Mutational analysis of a nanobody designed against an Arthrobacter DUF4440 protein

The target is a DUF4440 domain-containing protein from Arthrobacter: MENELVELETAGWHALSTGPEEATAFYSEVLAREPVMMLTNGLRIADRRQVIESMGGPPWSAFEIIDPEESYLGPDVGVLSYKVRADRDGTPYTALLSSVYAKEDGEWKLALHQHTPY

The starting nanobody, numbered sequentially along its chain, is: QLQLVESGGGLVQAGGSMRLSCAASGSISLYILGWHRQAPGKQRELVAAISNTQTNYDDSVKGRFTISRDNTKNTVYLQMNSLKVEDTAVYYCARIVIQGGFDPDYWGQGTQVTVSS

Predicted complex (target, then binder):
């Protein structure tokens, strides 16, 4: 249980920092069957295929996960919270992130993800 | 490669209506799409966004503007009613990606909307 969610989230940021094909491939495996994405534009996205497609954007140039904390609500449900400092082509981005992971067939899957930019 | 082409802009009197169209070069069925606008001297800002199941609007246009999509025509629309002089701007269609909260990753070239008093 220790560090599994941080490691998975970090692998996701690496995929998002590599390219759109790497990002969509990673999240095709890691997203839960019924994911929920909460966007800063006020949209809630729950169509799994739409979520995967929307992960395939321009890669991040850099990212740093800051002060990650894992909290388990049970053996099959974990919450990861952290701050991110990231950059894409010289444009900085900072946010508080929350991710809920739930086990599906014994594997951690990303079930909910939310940004609170600051 | 994705291409987005806006059309339908022009001059309209305050209180009038106008419909903008955004034609995409390929399927938009899985895209999150939005309309943004840039008034003179201001930053480009979100007006409306649409997914497969939801829409959202900037408070300044709620009740007056409606975003919609026709996946069979690969087209996104913005119906603008009760137009105000303050709605004068270049309007851009964009594809939105979720990996940075809310960042458009591809933009059309824009269409001018001018609202006269």
């Amino acid at each position: 249980m220790e560090n599994e969610l941080v490691e998975l989230e970090t692998a996701g940021w690496h995929a998002l920092s590599t390219g759109p094909e790497e990002a969509t491939a990673f999240y095709s495996e890691v997203l839960a069957r019924e994911p929920v994405m909460m966007l800063t534009n006020g949209l809630r996205i729950a169509d799994r295929r739409q979520v995967i497609e929307s992960m395939g954007g321009p890669p991040w140039s850099a990212f740093e996960i800051i002060d990650p904390e894992e909290s388990y609500l049970g053996p099959d449900v974990g919450v990861l919270s952290y701050k991110v400092r990231a950059d894409r082509d010289g444009t900085p981005y900072t946010a508080l992130l929350s991710s809920v992971y739930a086990k599906e067939d014994g594997e951690w899957k990303l079930a909910l993800h939310q940004h609170t930019p600051y | 490669q994705l291409q987005l082409v806006e059309s339908g802009g022009g001059l309209v009197q305050a209180g009038g209506s106008m419909r903008l169209s955004c034609a995409a070069s390929g399927s938009i069925s899985l895209y999150i799409l939005g309309w943004h606008r840039q008034a003179p001297g201001k930053q480009r800002e979100l007006v409306a966004a649409i997914s497969n199941t939801q829409t959202n609007y900037d408070d300044s246009v709620k009740g007056r503007f409606t975003i919609s999509r026709d996946n069979t025509k690969n087209t996104v629309y913005l119906q603008m009613n009760s137009l105000k002089v303050e709605d004068t701007a270049v309007y851009y269609c964009a594809r939105i990606v979720i990996q940075g909260g809310f960042d458009p990753d591809y933009w059309g070239q824009g269409t001018q909307v001018t609202v006269s008093s």

All structures and binding effects described here are computed predictions, not laboratory measurements.

The binder with I to N at position 32 and S to N at position 51 is predicted to be a weaker hit than the starting design. In CDR1, N32 hydrogen-bonds to target Q50 and S54, while N51 in CDR2 bonds to the backbone of target R44. However, binder L30 and Y31 lose their backbone bonds to Q50, so the new polar contacts may come at the expense of better ones. The starting sequence remains the working design.

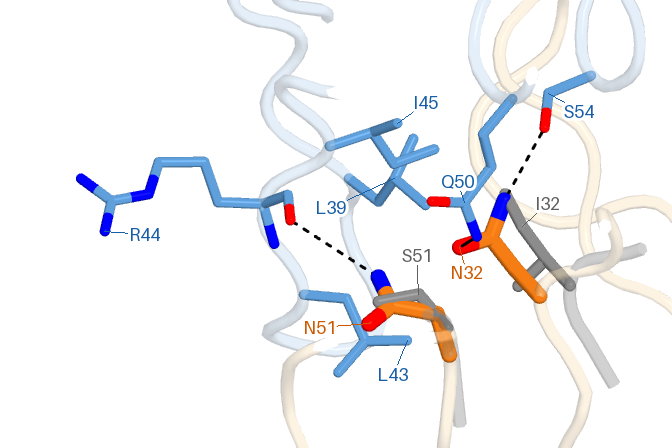
I to N at position 32 and S to N at position 51, with old side chains gray, new ones orange, and target residues including R44, Q50 and S54 blue. The close-ups each come from a single predicted structure, whose polar contacts are dashed; the text goes by what most predictions agree on, which may be fewer bonds.

Combining S to F at position 51 with N to Q at position 52 greatly weakens predicted affinity. Originally, S51 lightly brushes the target and N52 hydrogen-bonds to target D47 and Q50. The mutant cannot be placed reliably, so crowding by the ring and disruption of those bonds are only possible explanations.

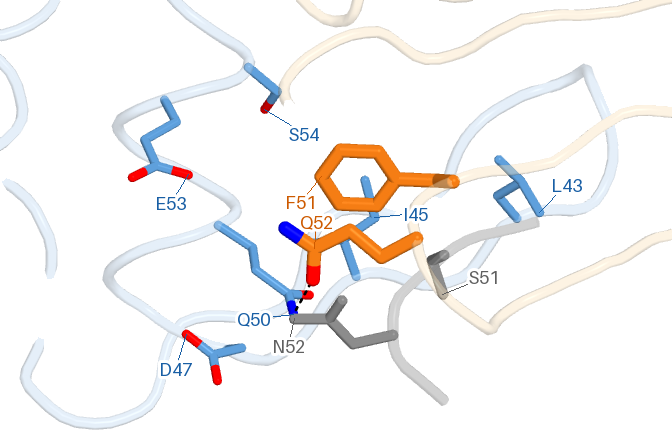
S to F at position 51 and N to Q at position 52, with target I45, D47 and Q50.

Predicted affinity with Y to L at position 31 shows no departure from the working design, and the mutation is not kept. Both residues rest against target E53 and bond to target Q50 through their backbone, suggesting that the aromatic ring is dispensable.

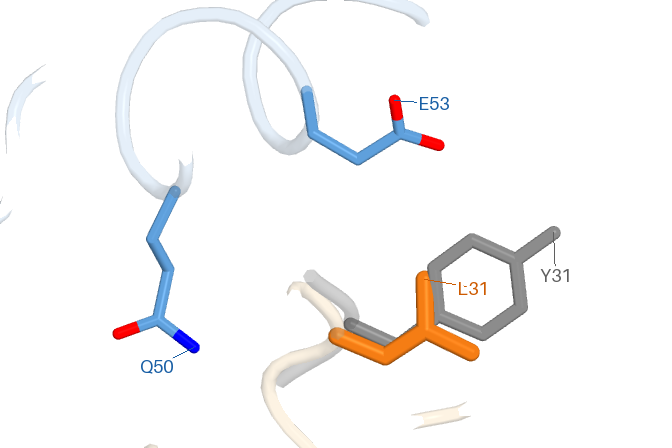
Y to L at position 31, with target Q50 and E53.

The mutant with L to R at position 30 is a weaker predicted hit than the working design. Like leucine, arginine lies against target R49 and E53, but it loses the backbone bond to target Q50 and brings a positive charge close to R49, where repulsion is likely.

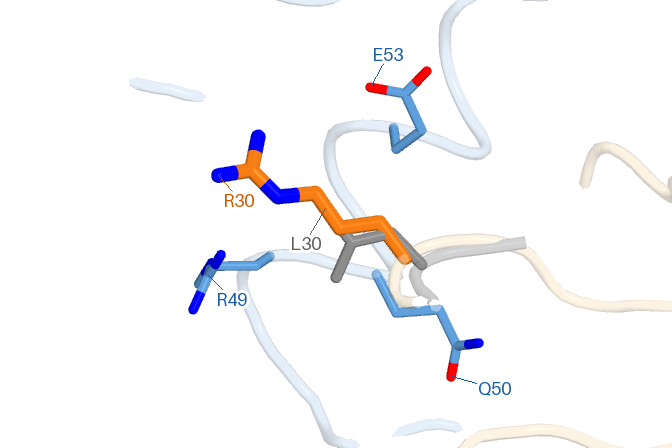
L to R at position 30, with target R49, Q50 and E53.

Together, Q to D at position 54 and F to M at position 102 improve predicted affinity. In CDR3, where F102 touched target N41, the flexible methionine also reaches the hydrophobic L39, L43 and I45, and its backbone bonds to target T40. Binder D54 keeps a bond to the backbone of target R44, whose charge it may complement. Neither mutation can be credited alone, and both enter the working design.

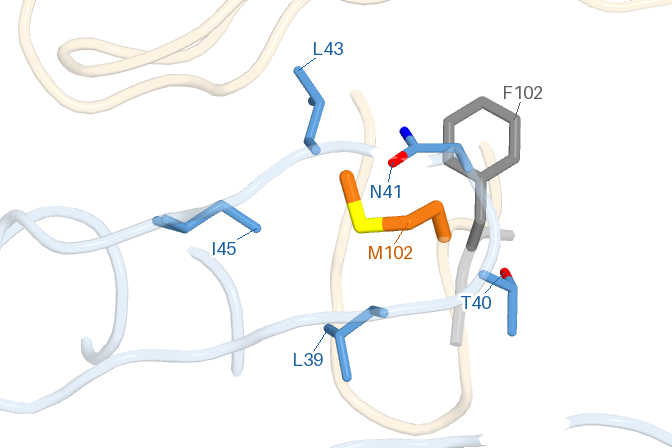
F to M at position 102, with target L39, T40, N41, L43 and I45.

Computed affinity with L to D at position 30, R to H at position 95 and I to T at position 98 declines from the working design. D30 gains a salt bridge to target R49, and H95 has no stable contact where arginine grazed target E53. T98 keeps the backbone bond to target S54 but gives up isoleucine's contacts with M37, L39, V51 and M55. Uncovering this hydrophobic patch is a plausible cause, though not an isolated one.

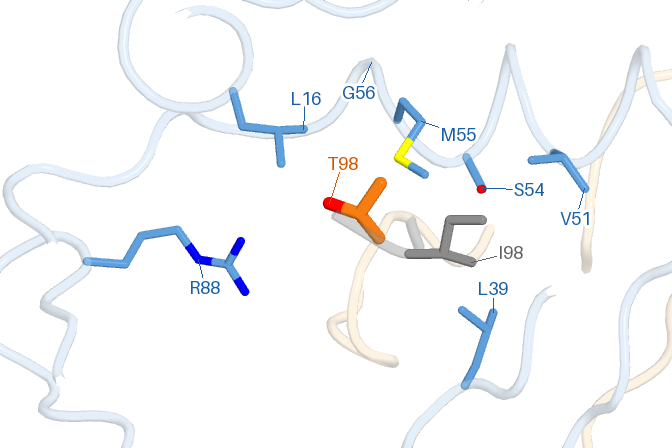
I to T at position 98, with target L39, V51, S54 and M55.

The binder with G to D at position 100 is modelled as a weaker hit. Glycine only skims the target, whereas aspartate meets target W60 and forms a salt bridge with R88. Binder M102 meanwhile loses its backbone bond to target T40, suggesting that the loop shape glycine permits matters more than the added charge pair.

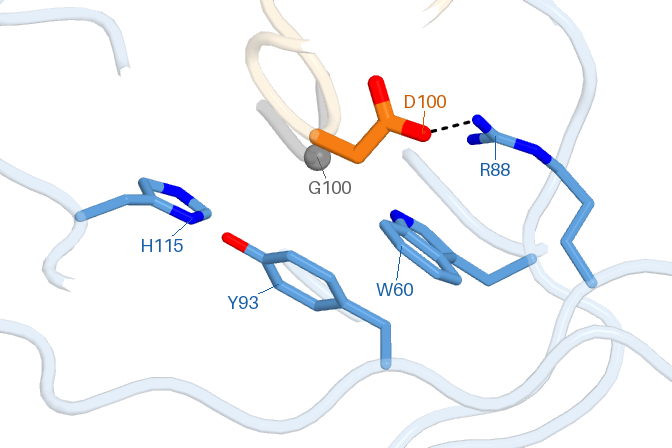
G to D at position 100, with target W60, R88, Y93 and H115.

The combination of I to V at position 50, S to L at position 51 and D to N at position 103 sharply weakens predicted affinity. V50 loses a marginal contact with target L43, L51 presses against target I45, and neutral N103 forfeits the salt bridge to target R88. Binder Y31 and I32 also lose contacts with target Q50. Both the added bulk and the lost charge could contribute.

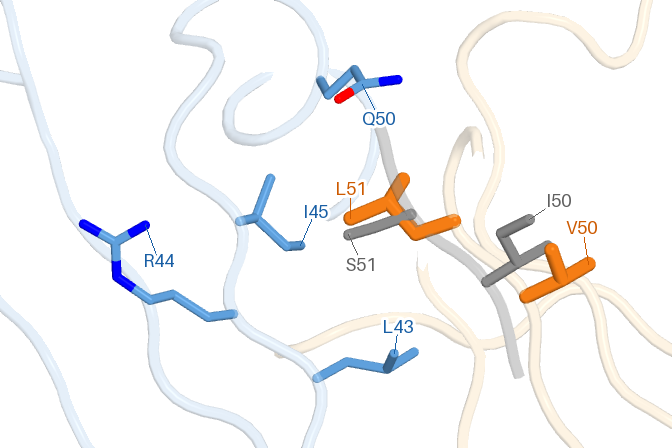
S to L at position 51 and I to V at position 50, with target L43, I45 and Q50.

Modelled affinity with Y to L at position 31, T to D at position 53 and Q to E at position 99 improves on the working design, and all three are carried forward. L31 retains the backbone bond to target Q50, and D53 bonds to the target backbone at A46 and D47 instead of R44 and A46. E99 exchanges bonds to target G57 and P58 for bonds to M55, W60, H113 and H115. Either rearranged network could underlie the gain.

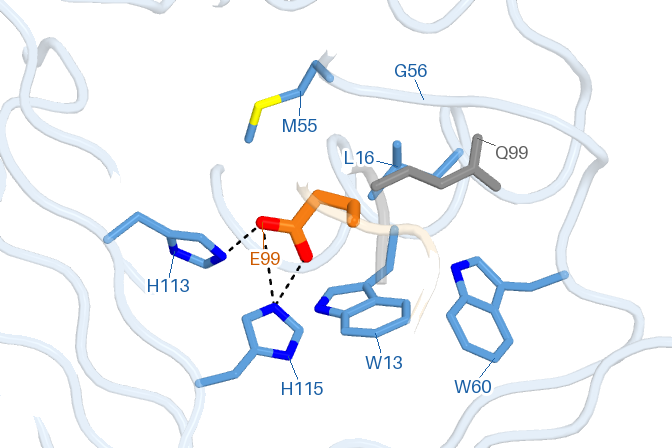
Q to E at position 99, with target L16, M55, W60, H113 and H115.

The mutant with D to Y at position 54 and G to D at position 100 is expected to be a weaker hit than the new working design. Y54 leans on target R44 but lacks aspartate's bond to its backbone. D100 replaces glycine's backbone bond to target R88 with a salt bridge, while binder L30 and I32 lose contact with target S54. D100 was already unfavorable alone, so the effect of tyrosine is uncertain.

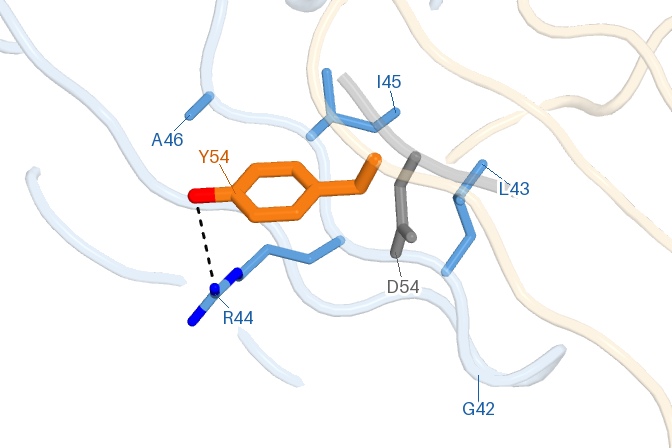
D to Y at position 54, with target L43, R44 and I45.

Changing I to Y at position 32 greatly weakens computed affinity. Isoleucine fits against target I45, Q50 and S54, whereas tyrosine lies toward L39, L43 and I45. Binder L30 and N52 lose interactions with target Q50, which suggests that the large ring unseats neighboring parts of CDR1 and CDR2.

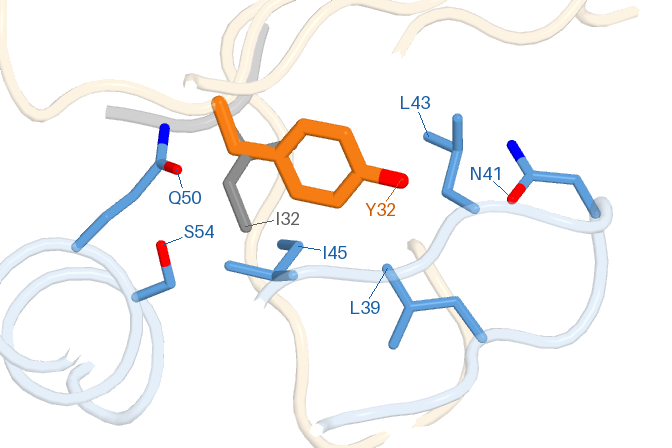
I to Y at position 32, with target L39, L43, I45, Q50 and S54.

Predicted affinity with M to N at position 102 shows an improvement, and the mutation joins the working design. By this stage methionine sits against target T40 and Y93. Asparagine instead touches target L39 and hydrogen-bonds to both the backbone and side chain of T40. A short amide appears to suit this polar loop better than a long nonpolar chain.

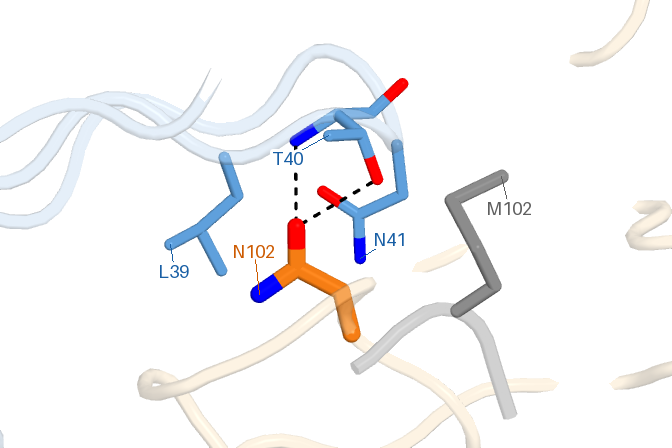
M to N at position 102, with the old binder overlaid on the new pose beside target L39, T40 and N41.

The binder with V to L at position 97 is predicted to be a comparable hit to the working design and is not adopted. Valine lies over target G56 and G57, and leucine only over G57. Backbone bonds from binder L30 and E99 also lapse, so the contacts do not readily explain the unchanged outcome.

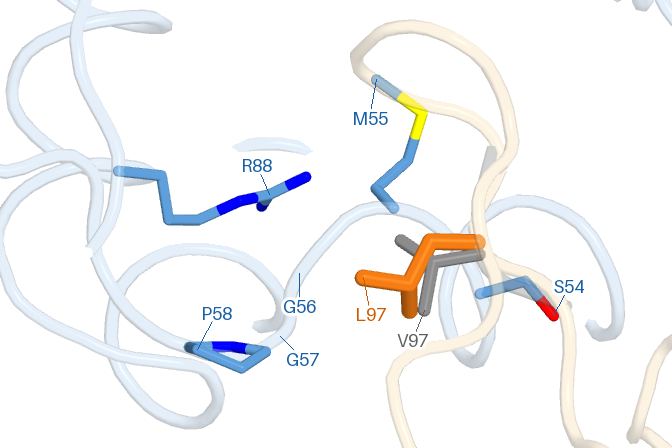
V to L at position 97, with target M55, G56, G57 and P58.

Pairing L to S at position 30 with I to L at position 98 weakens modelled affinity. S30 gains a hydrogen bond to target E53 but no longer covers R49 and Q50. L98 retains most of the hydrophobic patch but misses target L39, and binder E99 loses its backbone bond to target M55. A poorer fit at either position could be responsible.

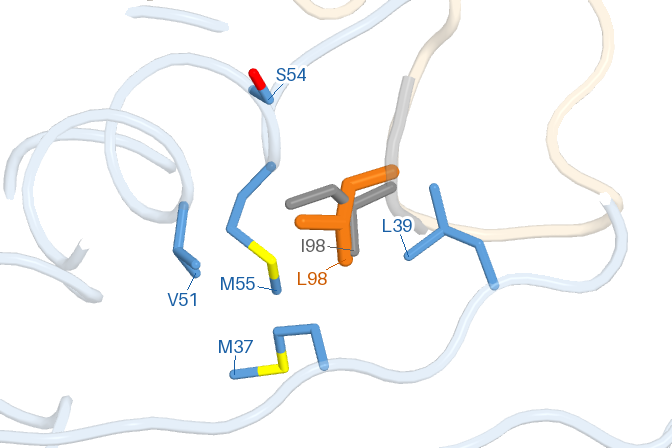
I to L at position 98, with target M37, L39, V51, S54 and M55.

Computed affinity with E to Q at position 99 is essentially unchanged, and E99 stays. Glutamine gives up the bonds to target H113 and H115 but bonds to W60, R88 and the M55 backbone, apparently an even exchange. Since the mutation at position 31 was also neutral alone, D53 may account for the earlier triple mutant's gain, although it is never tested separately.

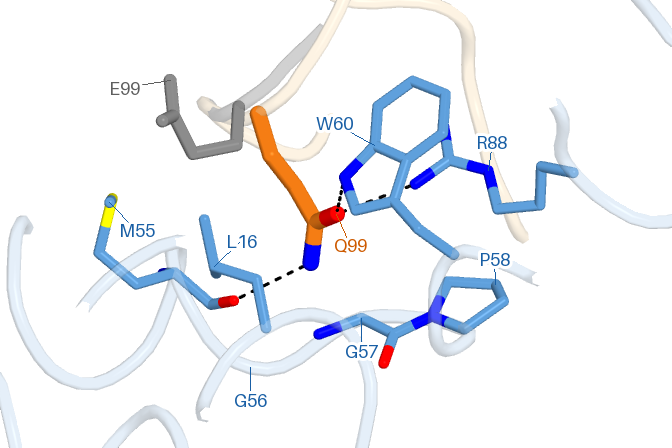
E to Q at position 99, with target L16, M55, W60 and R88.

The mutant with S to P at position 51 and I to D at position 96 is a weaker predicted hit. Where both original residues made only glancing contact, P51 meets target I45 and D96 bonds to target N41. However, binder D54 and N56 lose their bonds to the target backbone at R44 and N41. Proline may distort CDR2, or burying the aspartate may be costly.

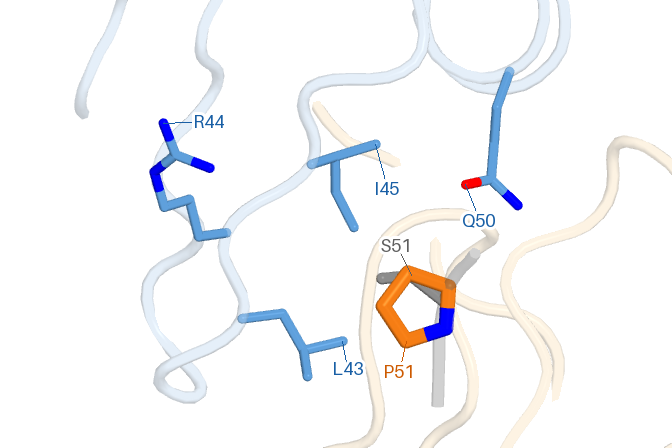
S to P at position 51, with target L43, R44, I45 and Q50.

The best design overall carries L31, D53, D54, E99 and N102 and is predicted to bind far better than the start, with a confidently modelled interface: QLQLVESGGGLVQAGGSMRLSCAASGSISLLILGWHRQAPGKQRELVAAISNDDTNYDDSVKGRFTISRDNTKNTVYLQMNSLKVEDTAVYYCARIVIEGGNDPDYWGQGTQVTVSS

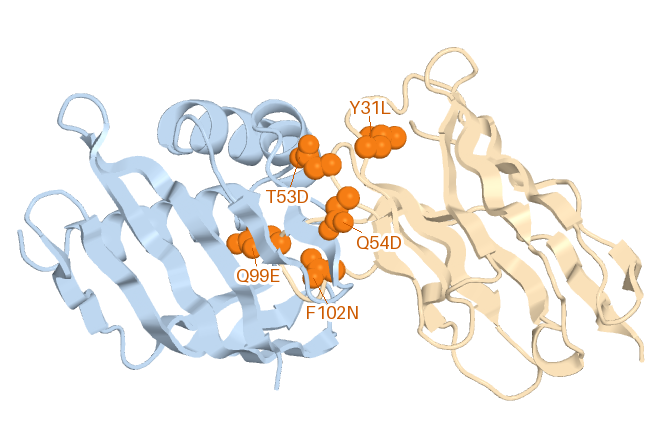
The final complex, with the target pale blue, the binder pale orange and side chains that differ from the start as orange spheres.

The predictions favor a binder with closely fitted aliphatic side chains surrounded by hydrogen bonds. In CDR3, isoleucine at position 98 covers target M37, L39, V51 and M55 while pairing with the S54 backbone. It is best accompanied by glutamate or glutamine at 99, glycine at 100 and asparagine at 102, which engages target T40. In CDR1, leucine at 30 and isoleucine at 32 fit around target Q50, while position 31 bonds through its backbone and accepts leucine or tyrosine. In CDR2, the short polar residues N52, D53, D54 and N56 bond along the target from N41 to Q50, largely to its backbone.

The predictions disfavor a positive charge at binder position 30 beside target R49, a bulky ring at 32 and aspartate at 100. With less certainty, because those mutations come only in combinations, they also favor keeping the small serine at 51 and the isoleucine at 98. New salt bridges or hydrogen bonds are not enough in themselves to raise predicted affinity, particularly when existing contacts are lost in making them.